# Substitutions in a nanobody against a DUF3307 protein

The target is a DUF3307 domain-containing protein from Synechococcus elongatus.

Target sequence: MATRDKSDVIAQGGTLLFLLIAGHFLGDFGLQSDTMAREKSRHSTTPLQKSVPWYWWLSAHTLIHGGIVTLLTGSGLLGMIEVGIHAIADWLKCENRTTLLQDQILHLLTKLGFWLWLLQTM

Starting nanobody, numbered sequentially: DVQLVESGGGLVQAGGSLRLSCAASGFTFGDYTMYWGRQAPGKGREWVSGITYTGYLIAYASSVKGRFTISRDNAKNTLYLQMNNLKPEDTALYYCARGPGNDGLDYDEYWGQGTQVTVSS

Co-folded model of the target and the binder:
């Protein structure tokens, strides 16, 4: 293995970080209908729950986010990690344990974490 | 068998430019992070630059930033290093190396035999 002092590494990856952030807003706002936002909560009591329970709606939403991360990074592993983290974060939001701001900060920190991880594995 | 074959080295005067190529075979080139490294006489191996499999994330050693440009052509299975404003300190054996795969499961590292770059003052 080539020896690398990471304090001397200058990375060029701002476009990827921008796309990861934009992809988050695409998934959370652009691709999340009012129906999906309502029905992904286990607390939904609409008649639609008899046909399509909340965990299907949550799974669909989180898989969309995982797909975006996989497409942008090329890593299926990071995509699966995104599915898991997004599911936990959205569940906490649906339980009223986080505010909108807290939820969005967690999601954005996740994207920064993916970006930093890719930098680290260089 | 993984094979990495470097070319494009030579003798050049300080301030000059060279473009190194690394032809890859024996693996799916587009699935792997790639590196350039170098070894100067009397020194250990030094990491020079890396590029992820999509090319969206690129990194350089501070000693070469602004002068060297790494790139890849996944259709041709080829890694490049454009070296501009060369200095005598850049004199070294330059080699390409295959880094980790995009699924996080293959960390086996392979490198080529290298191509000599000599920069005269």
């Amino acid at each position: 293995m080539a020896t690398r002092d990471k304090s001397d590494v200058i990375a060029q990856g701002g476009t990827l970080l921008f796309l990861l952030i934009a992809g988050h807003f695409l998934g959370d706002f652009g691709l999340q209908s009012d129906t999906m936002a309502r029905e992904k909560s286990r607390h939904s009591t609409t008649p639609l729950q008899k046909s399509v329970p909340w965990y299907w709606w949550l799974s669909a939403h989180t898989l969309i986010h995982g797909g975006i991360v996989t497409l942008l990074t090329g890593s299926g592993l990071l995509g699966m990690i995104e599915v898991g983290i997004h599911a936990i974060a959205d569940w906490l939001k649906c339980e009223n344990r986080t505010t909108l701001l807290q939820d969005q900060i967690l999601h954005l920190l996740t994207k920064l974490g993916f970006w930093l991880w890719l930098l680290q594995t260089m | 068998d993984v094979q990495l074959v470097e070319s494009g080295g030579g003798l050049v005067q300080a301030g000059g430019s060279l473009r190194l190529s690394c032809a890859a075979s024996g693996f799916t080139f587009g699935d792997y992070t790639m590196y350039w490294g170098r070894q100067a006489p009397g020194k250990g191996r030094e990491w020079v630059s890396g590029i992820t499999y999509t090319g969206y994330l690129i990194a350089y050693a501070s000693s070469v930033k602004g002068r060297f440009t790494i790139s890849r052509d996944n259709a041709k299975n080829t890694l490049y290093l454009q070296m501009n404003n060369l200095k005598p300190e850049d004199t070294a054996l330059y080699y390409c190396a295959r880094g980790p795969g995009n699924d996080g499961l293959d960390y086996d590292e392979y490198w080529g035999q290298g191509t000599q770059v000599t920069v005269s003052s």

Every structure and binding effect described here is computed rather than measured.

## Design 1: N102→L

Binder N102, in CDR3, only grazes target G74 and S75. For binding to the target, N102→L is predicted to be detrimental. The variant has no reliable placement on the target, so we can only infer that this spot prefers a polar side chain.

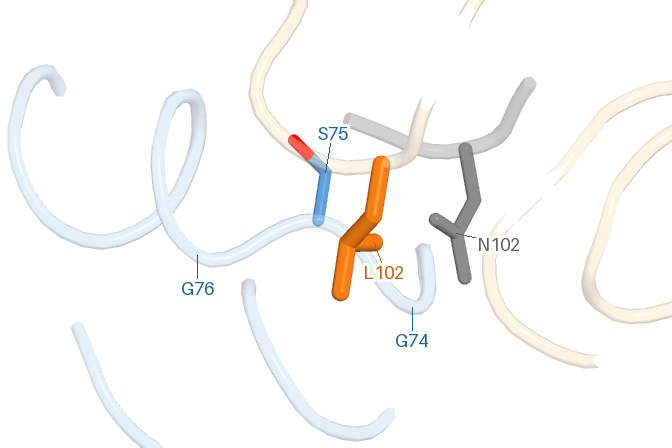
N102→L near target G74, S75 and G76, with the old side chain gray, the new one orange and target residues blue. In every panel, a dashed line is a polar contact in that particular model; the text follows the consensus of the predictions, so the two can differ.

## Design 2: Y35→S and T52→Y

Binder Y35, in CDR1, hydrogen-bonds to the backbone of target T121 and rests against M122, which binder T52, in CDR2, just brushes. For Y35→S with T52→Y, the model expects binding roughly to hold, and the start remains the running best.

S35 makes no lasting contact, while Y52 bonds to the backbone of target T73 and lies against T73 and L118. One tyrosine may compensate for losing the other, but neither substitution is tested alone.

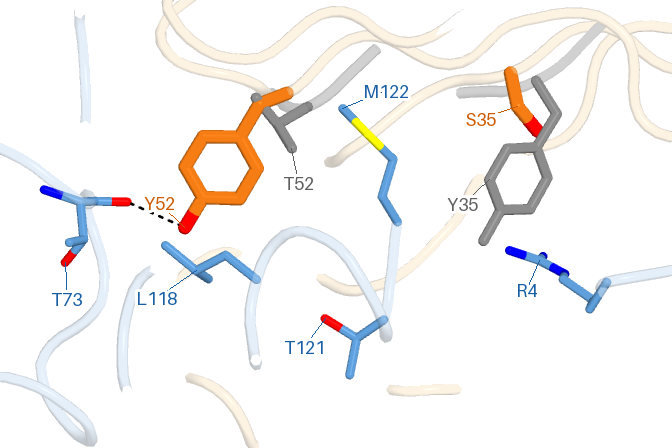
Y35→S and T52→Y with target R4, T73, L118, T121 and M122.

## Design 3: Y53→F

Binder Y53, in CDR2, lies against target T73 and G74 and hydrogen-bonds to the T73 backbone. If you make Y53→F, predicted binding goes down. No dependable complex emerges. Phenylalanine lacks the hydroxyl, which suggests that a polar tip is useful here.

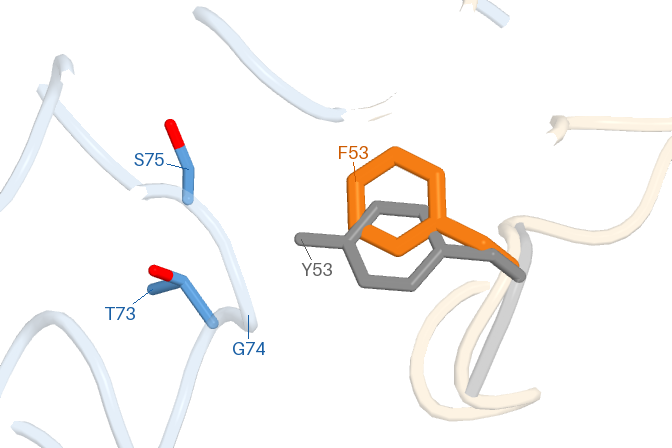
Y53→F, overlaid on the earlier pose, with target T73, G74 and S75.

## Design 4: Y35→H and G50→W

Binder Y35 bonds to target T121, while binder G50, in CDR2, scarcely reaches target M122. In a word, the prediction for Y35→H with G50→W is "worse". The binding geometry is uncertain. A lost hydrogen bond or crowding by tryptophan could each be responsible.

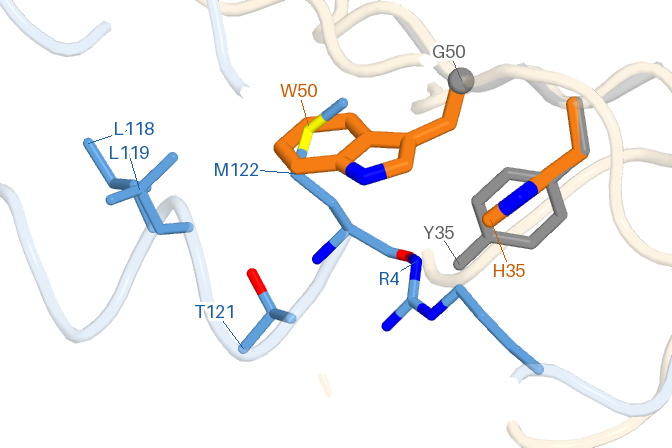
Y35→H and G50→W, overlaid on the earlier pose, near target L118, L119, T121 and M122.

## Design 5: E109→Y

Binder E109, in CDR3, has only glancing contact with target M1. Should E109→Y be made, recognition of the target is expected to deteriorate. The variant cannot be placed with confidence, and the faint original contact does not explain why.

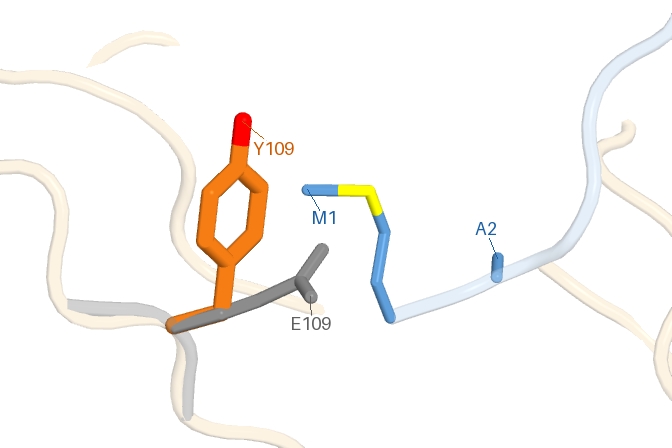
E109→Y, overlaid on the earlier pose, with target M1 and A2.

## Design 6: L57→K

Binder L57, in CDR2, nestles among target G13, L118, L119 and M122. The model's output for L57→K is impaired binding. No convincing complex forms, probably because burying a charge in this hydrophobic patch costs lysine its favorable interactions with water.

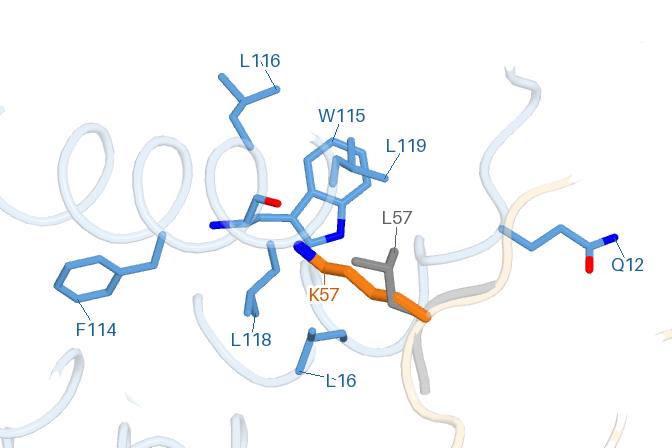
L57→K, overlaid on the earlier pose, near target Q12, L16, W115, L118 and L119.

## Design 7: Y53→Q and E109→L

The running best is still the start, where binder Y53 bonds to target T73 and binder E109 skims target M1. For predicted binding, Y53→Q with E109→L is beneficial, and both are carried forward.

Q53 rests on target G74, and L109 has no persistent contact. Binder T54 gains a hydrogen bond to the backbone of target L72, while binder Y56 and L57 reach target L19 and L16, respectively. The slimmer glutamine may let CDR2 settle closer, although this design alone cannot divide the credit.

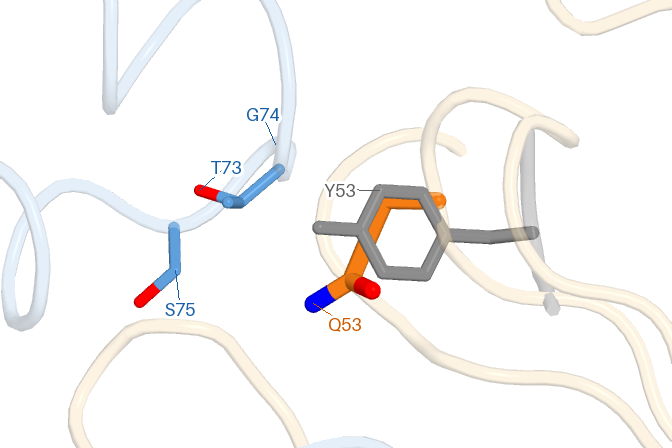
Y53→Q with target T73, G74 and S75.

## Design 8: T54→W

Binder T54, in CDR2, now bonds to the backbone of target L72. For T54→W, the model expects binding to fall below the running best. W54 bonds to the backbone of target L71 instead, and binder N102 meets target G74. The bulky ring plausibly fits this spot less well than a small hydroxyl-bearing side chain.

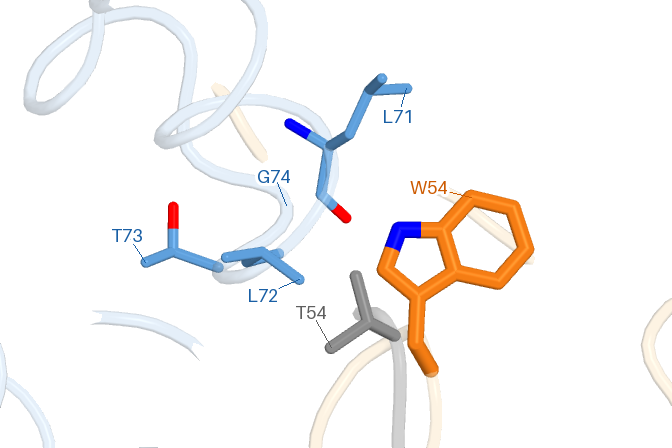
T54→W with target L71, L72, T73 and G74.

## Design 9: T54→L

The same threonine, bonded to target L72, becomes leucine. If you make T54→L, modelled binding goes down.

L54 lies against target T73 and G74 without that bond. The binder's I58 backbone gains a bond to target Q12, and binder N102 meets target S75, but binder Q53, Y56 and L57 lose target G74, L19 and L16, respectively. A larger residue at 54 seems to disturb the seating of CDR2.

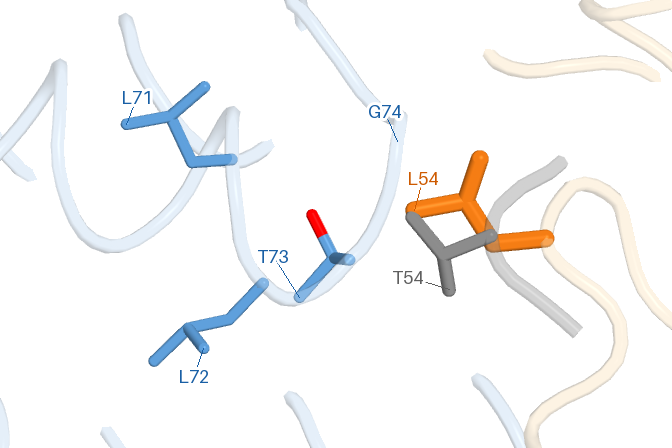
T54→L with target L71, L72, T73 and G74.

## Design 10: I58→T

Binder I58, in CDR2, leans on target Q12. Summed up in a word, the prediction for I58→T is "better", and this design becomes the running best.

T58 pairs backbone to backbone with target Q12 and forms a further hydrogen bond to it. Binder L57, P100 and N102 gain contact with target G13, T121 and S75, respectively. Threonine keeps the β-branched shape that suits strands and adds a hydroxyl, likely a better match for this polar strand residue.

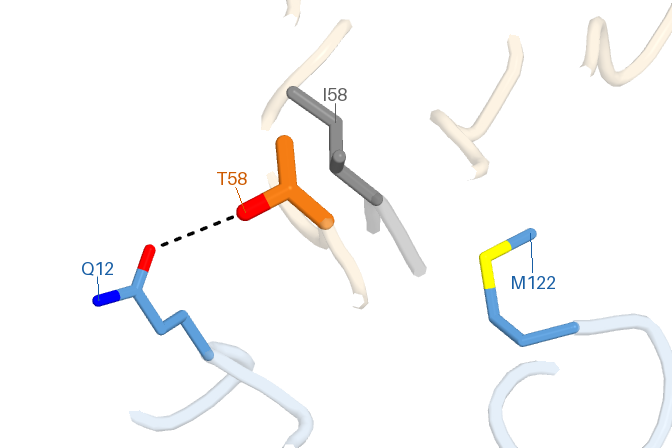
I58→T with target Q12 and M122.

## Design 11: G30→N and Y35→F

In the binder's CDR1, G30 grazes target G74 and Y35 bonds to the backbone of target T121. Should G30→N and Y35→F be made, recognition is predicted to deteriorate sharply.

N30 finds no stable partner, and F35 only brushes T121. Binder A59, K65 and L109 lose their contacts with target A11, Q12 and M1, respectively. The missing hydroxyl is a reasonable suspect, but G30→N may contribute.

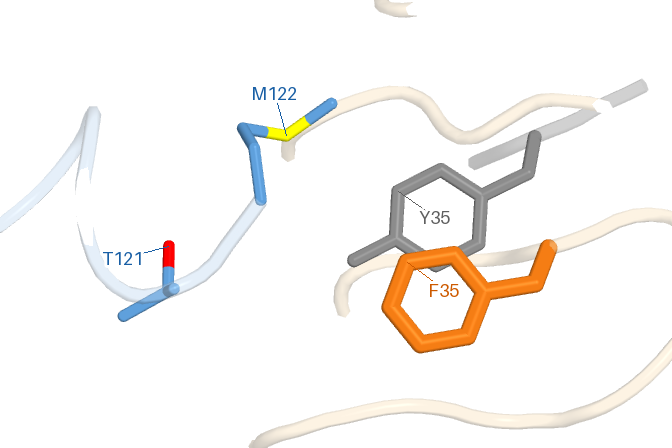
Y35→F with target T121 and M122.

## Design 12: Q53→Y

Binder Q53 rests on target G74, and this substitution restores the original tyrosine. The model's output for Q53→Y is greatly impaired binding.

Y53 still touches G74, but binder T58 loses its backbone pairing with target Q12, and binder W47 and T54 lose target V9 and T73, respectively. With L109 unchanged, this design isolates the value of glutamine in the running best. The ring probably hinders neighboring contacts.

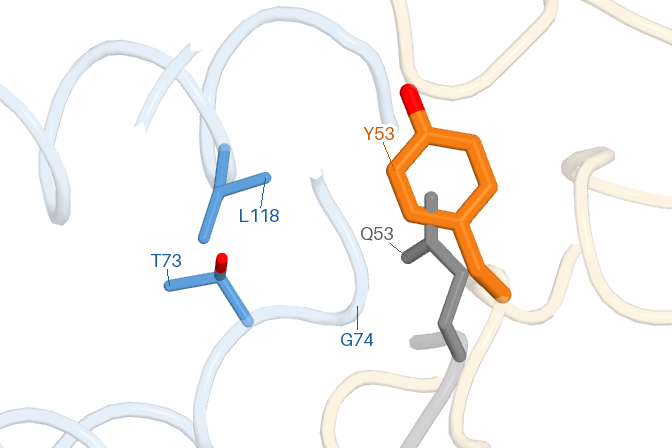
Q53→Y with target T73, G74 and L118.

## Design 13: Y35→N

Binder Y35 bonds to target T121 and presses on M122. For binding to the target, Y35→N is predicted to be strongly detrimental.

N35 hardly reaches M122. Binder L57 trades target L16 for W115, and binder A59 loses target A11 and M122. New contacts from binder Y60 to target Q12 and binder Y107 to target W117 do not compensate. Asparagine is polar but presumably too short to make tyrosine's bond.

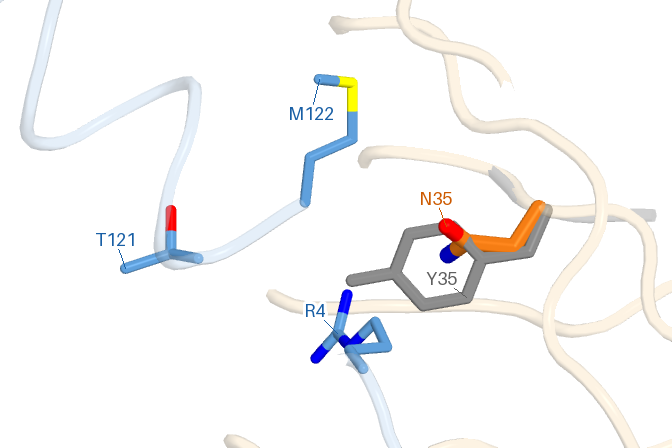
Y35→N with target R4, T121 and M122.

## Design 14: N102→D

In the running best, binder N102 bonds to the backbone of target G74 and touches S75. For N102→D, the model expects binding to rise, and the substitution is kept.

D102 hydrogen-bonds to target S75 and the backbones of G76 and L77, while resting against S75 and L77. Here a target loop enters a helix. A helix's first turn exposes backbone NH groups, so the negative carboxylate likely acts as a cap.

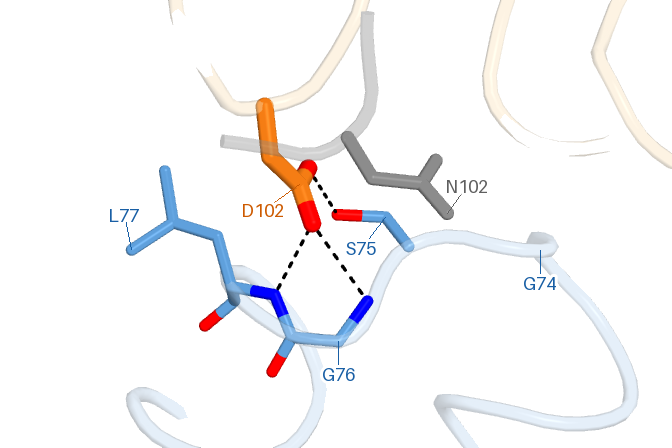
N102→D with target G74, S75, G76 and L77.

## Design 15: P100→E

Binder P100, in CDR3, sits against target T121. If you make P100→E, predicted binding drops steeply. There is no trustworthy complex to inspect. Proline may hold CDR3 in shape, or glutamate's charge may be unwelcome here.

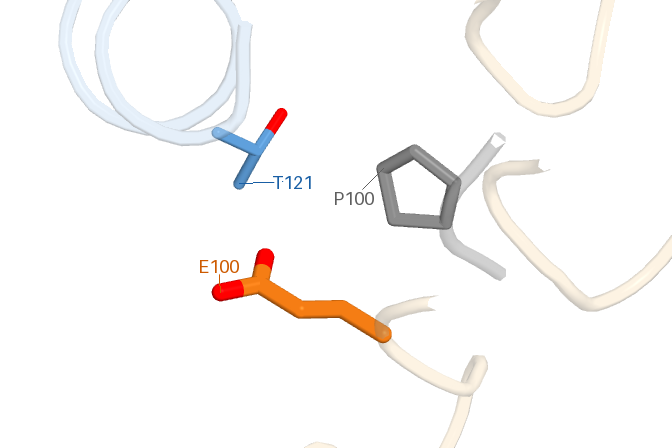
P100→E with target T121.

## Design 16: Y35→F

Binder Y35 lies against target T121 and M122 and bonds to the T121 backbone. In brief, the prediction for Y35→F alone is "far worse".

F35 keeps M122 but cannot make the bond. Binder T33 and L57 gain target M122 and W115, respectively, while binder A59 loses target A11 and binder D102 loses its bond to target S75. Only a hydroxyl is removed, so its bond probably helps position the wider interface.

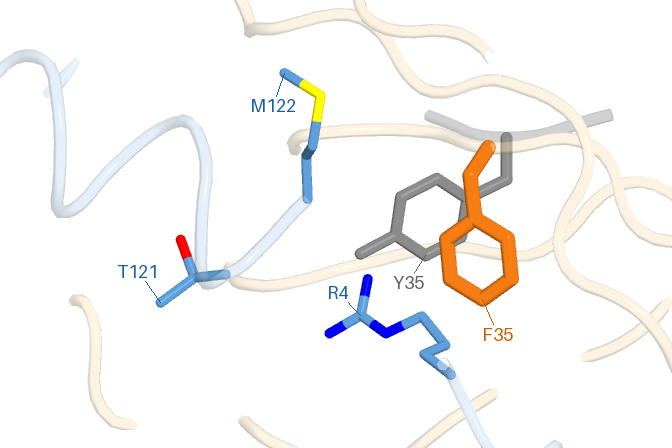
Y35→F with target R4, T121 and M122.

## Design 17: D102→P

Binder D102 bonds to target S75, G76 and L77. Should D102→P be made, recognition is expected to deteriorate severely. The model settles on no clear arrangement. Proline's side chain cannot accept hydrogen bonds, so it presumably removes the cap and may also distort CDR3.

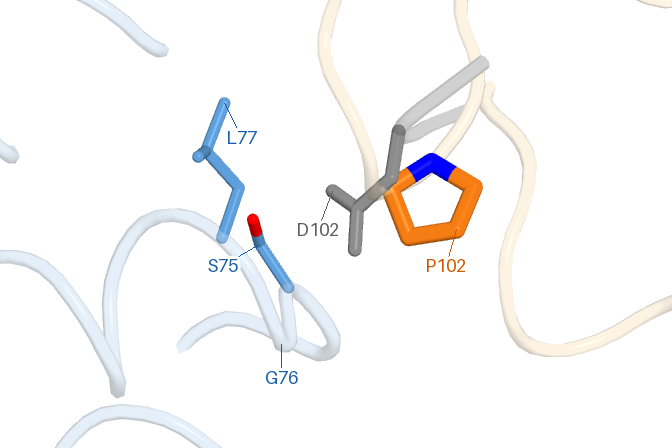
D102→P with target S75, G76 and L77.

## The final design

Design 14 is the best overall. It carries Y53→Q, I58→T, N102→D and E109→L, and is predicted to bind far better than the start, with a confidently modelled interface.

Final sequence: DVQLVESGGGLVQAGGSLRLSCAASGFTFGDYTMYWGRQAPGKGREWVSGITQTGYLTAYASSVKGRFTISRDNAKNTLYLQMNNLKPEDTALYYCARGPGDDGLDYDLYWGQGTQVTVSS

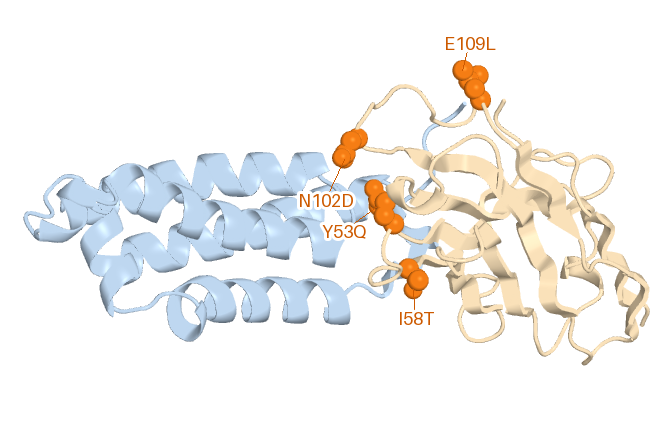
The final complex, with the target pale blue, the binder pale orange and side chains that differ from the start as orange spheres.

## What this target wants from a binder

The predictions favor a hydrophobic center surrounded by hydrogen bonds to the target's backbone. Binder Y56 and L57 supply that center, together covering target L16, L19, L72, L118, L119 and M122.

Around it, they favor tyrosine at binder position 35 to reach target T121, a small threonine at 54 for target L72, and aspartate at 102 for target S75 through L77. Threonine at 58 pairs with target Q12, continuing the backbone bonds from binder framework residues Y60 and S62 to target I10 and D8. Glutamine suits binder position 53 and proline suits 100, while L109 has no demonstrated benefit of its own.

The predictions argue against aromatic rings at binder position 53, bulk at 54, lysine at 57, glutamate at 100 and nonpolar residues at 102. They also favor keeping Y35, whose replacement is tolerated only in the design that adds a tyrosine at 52.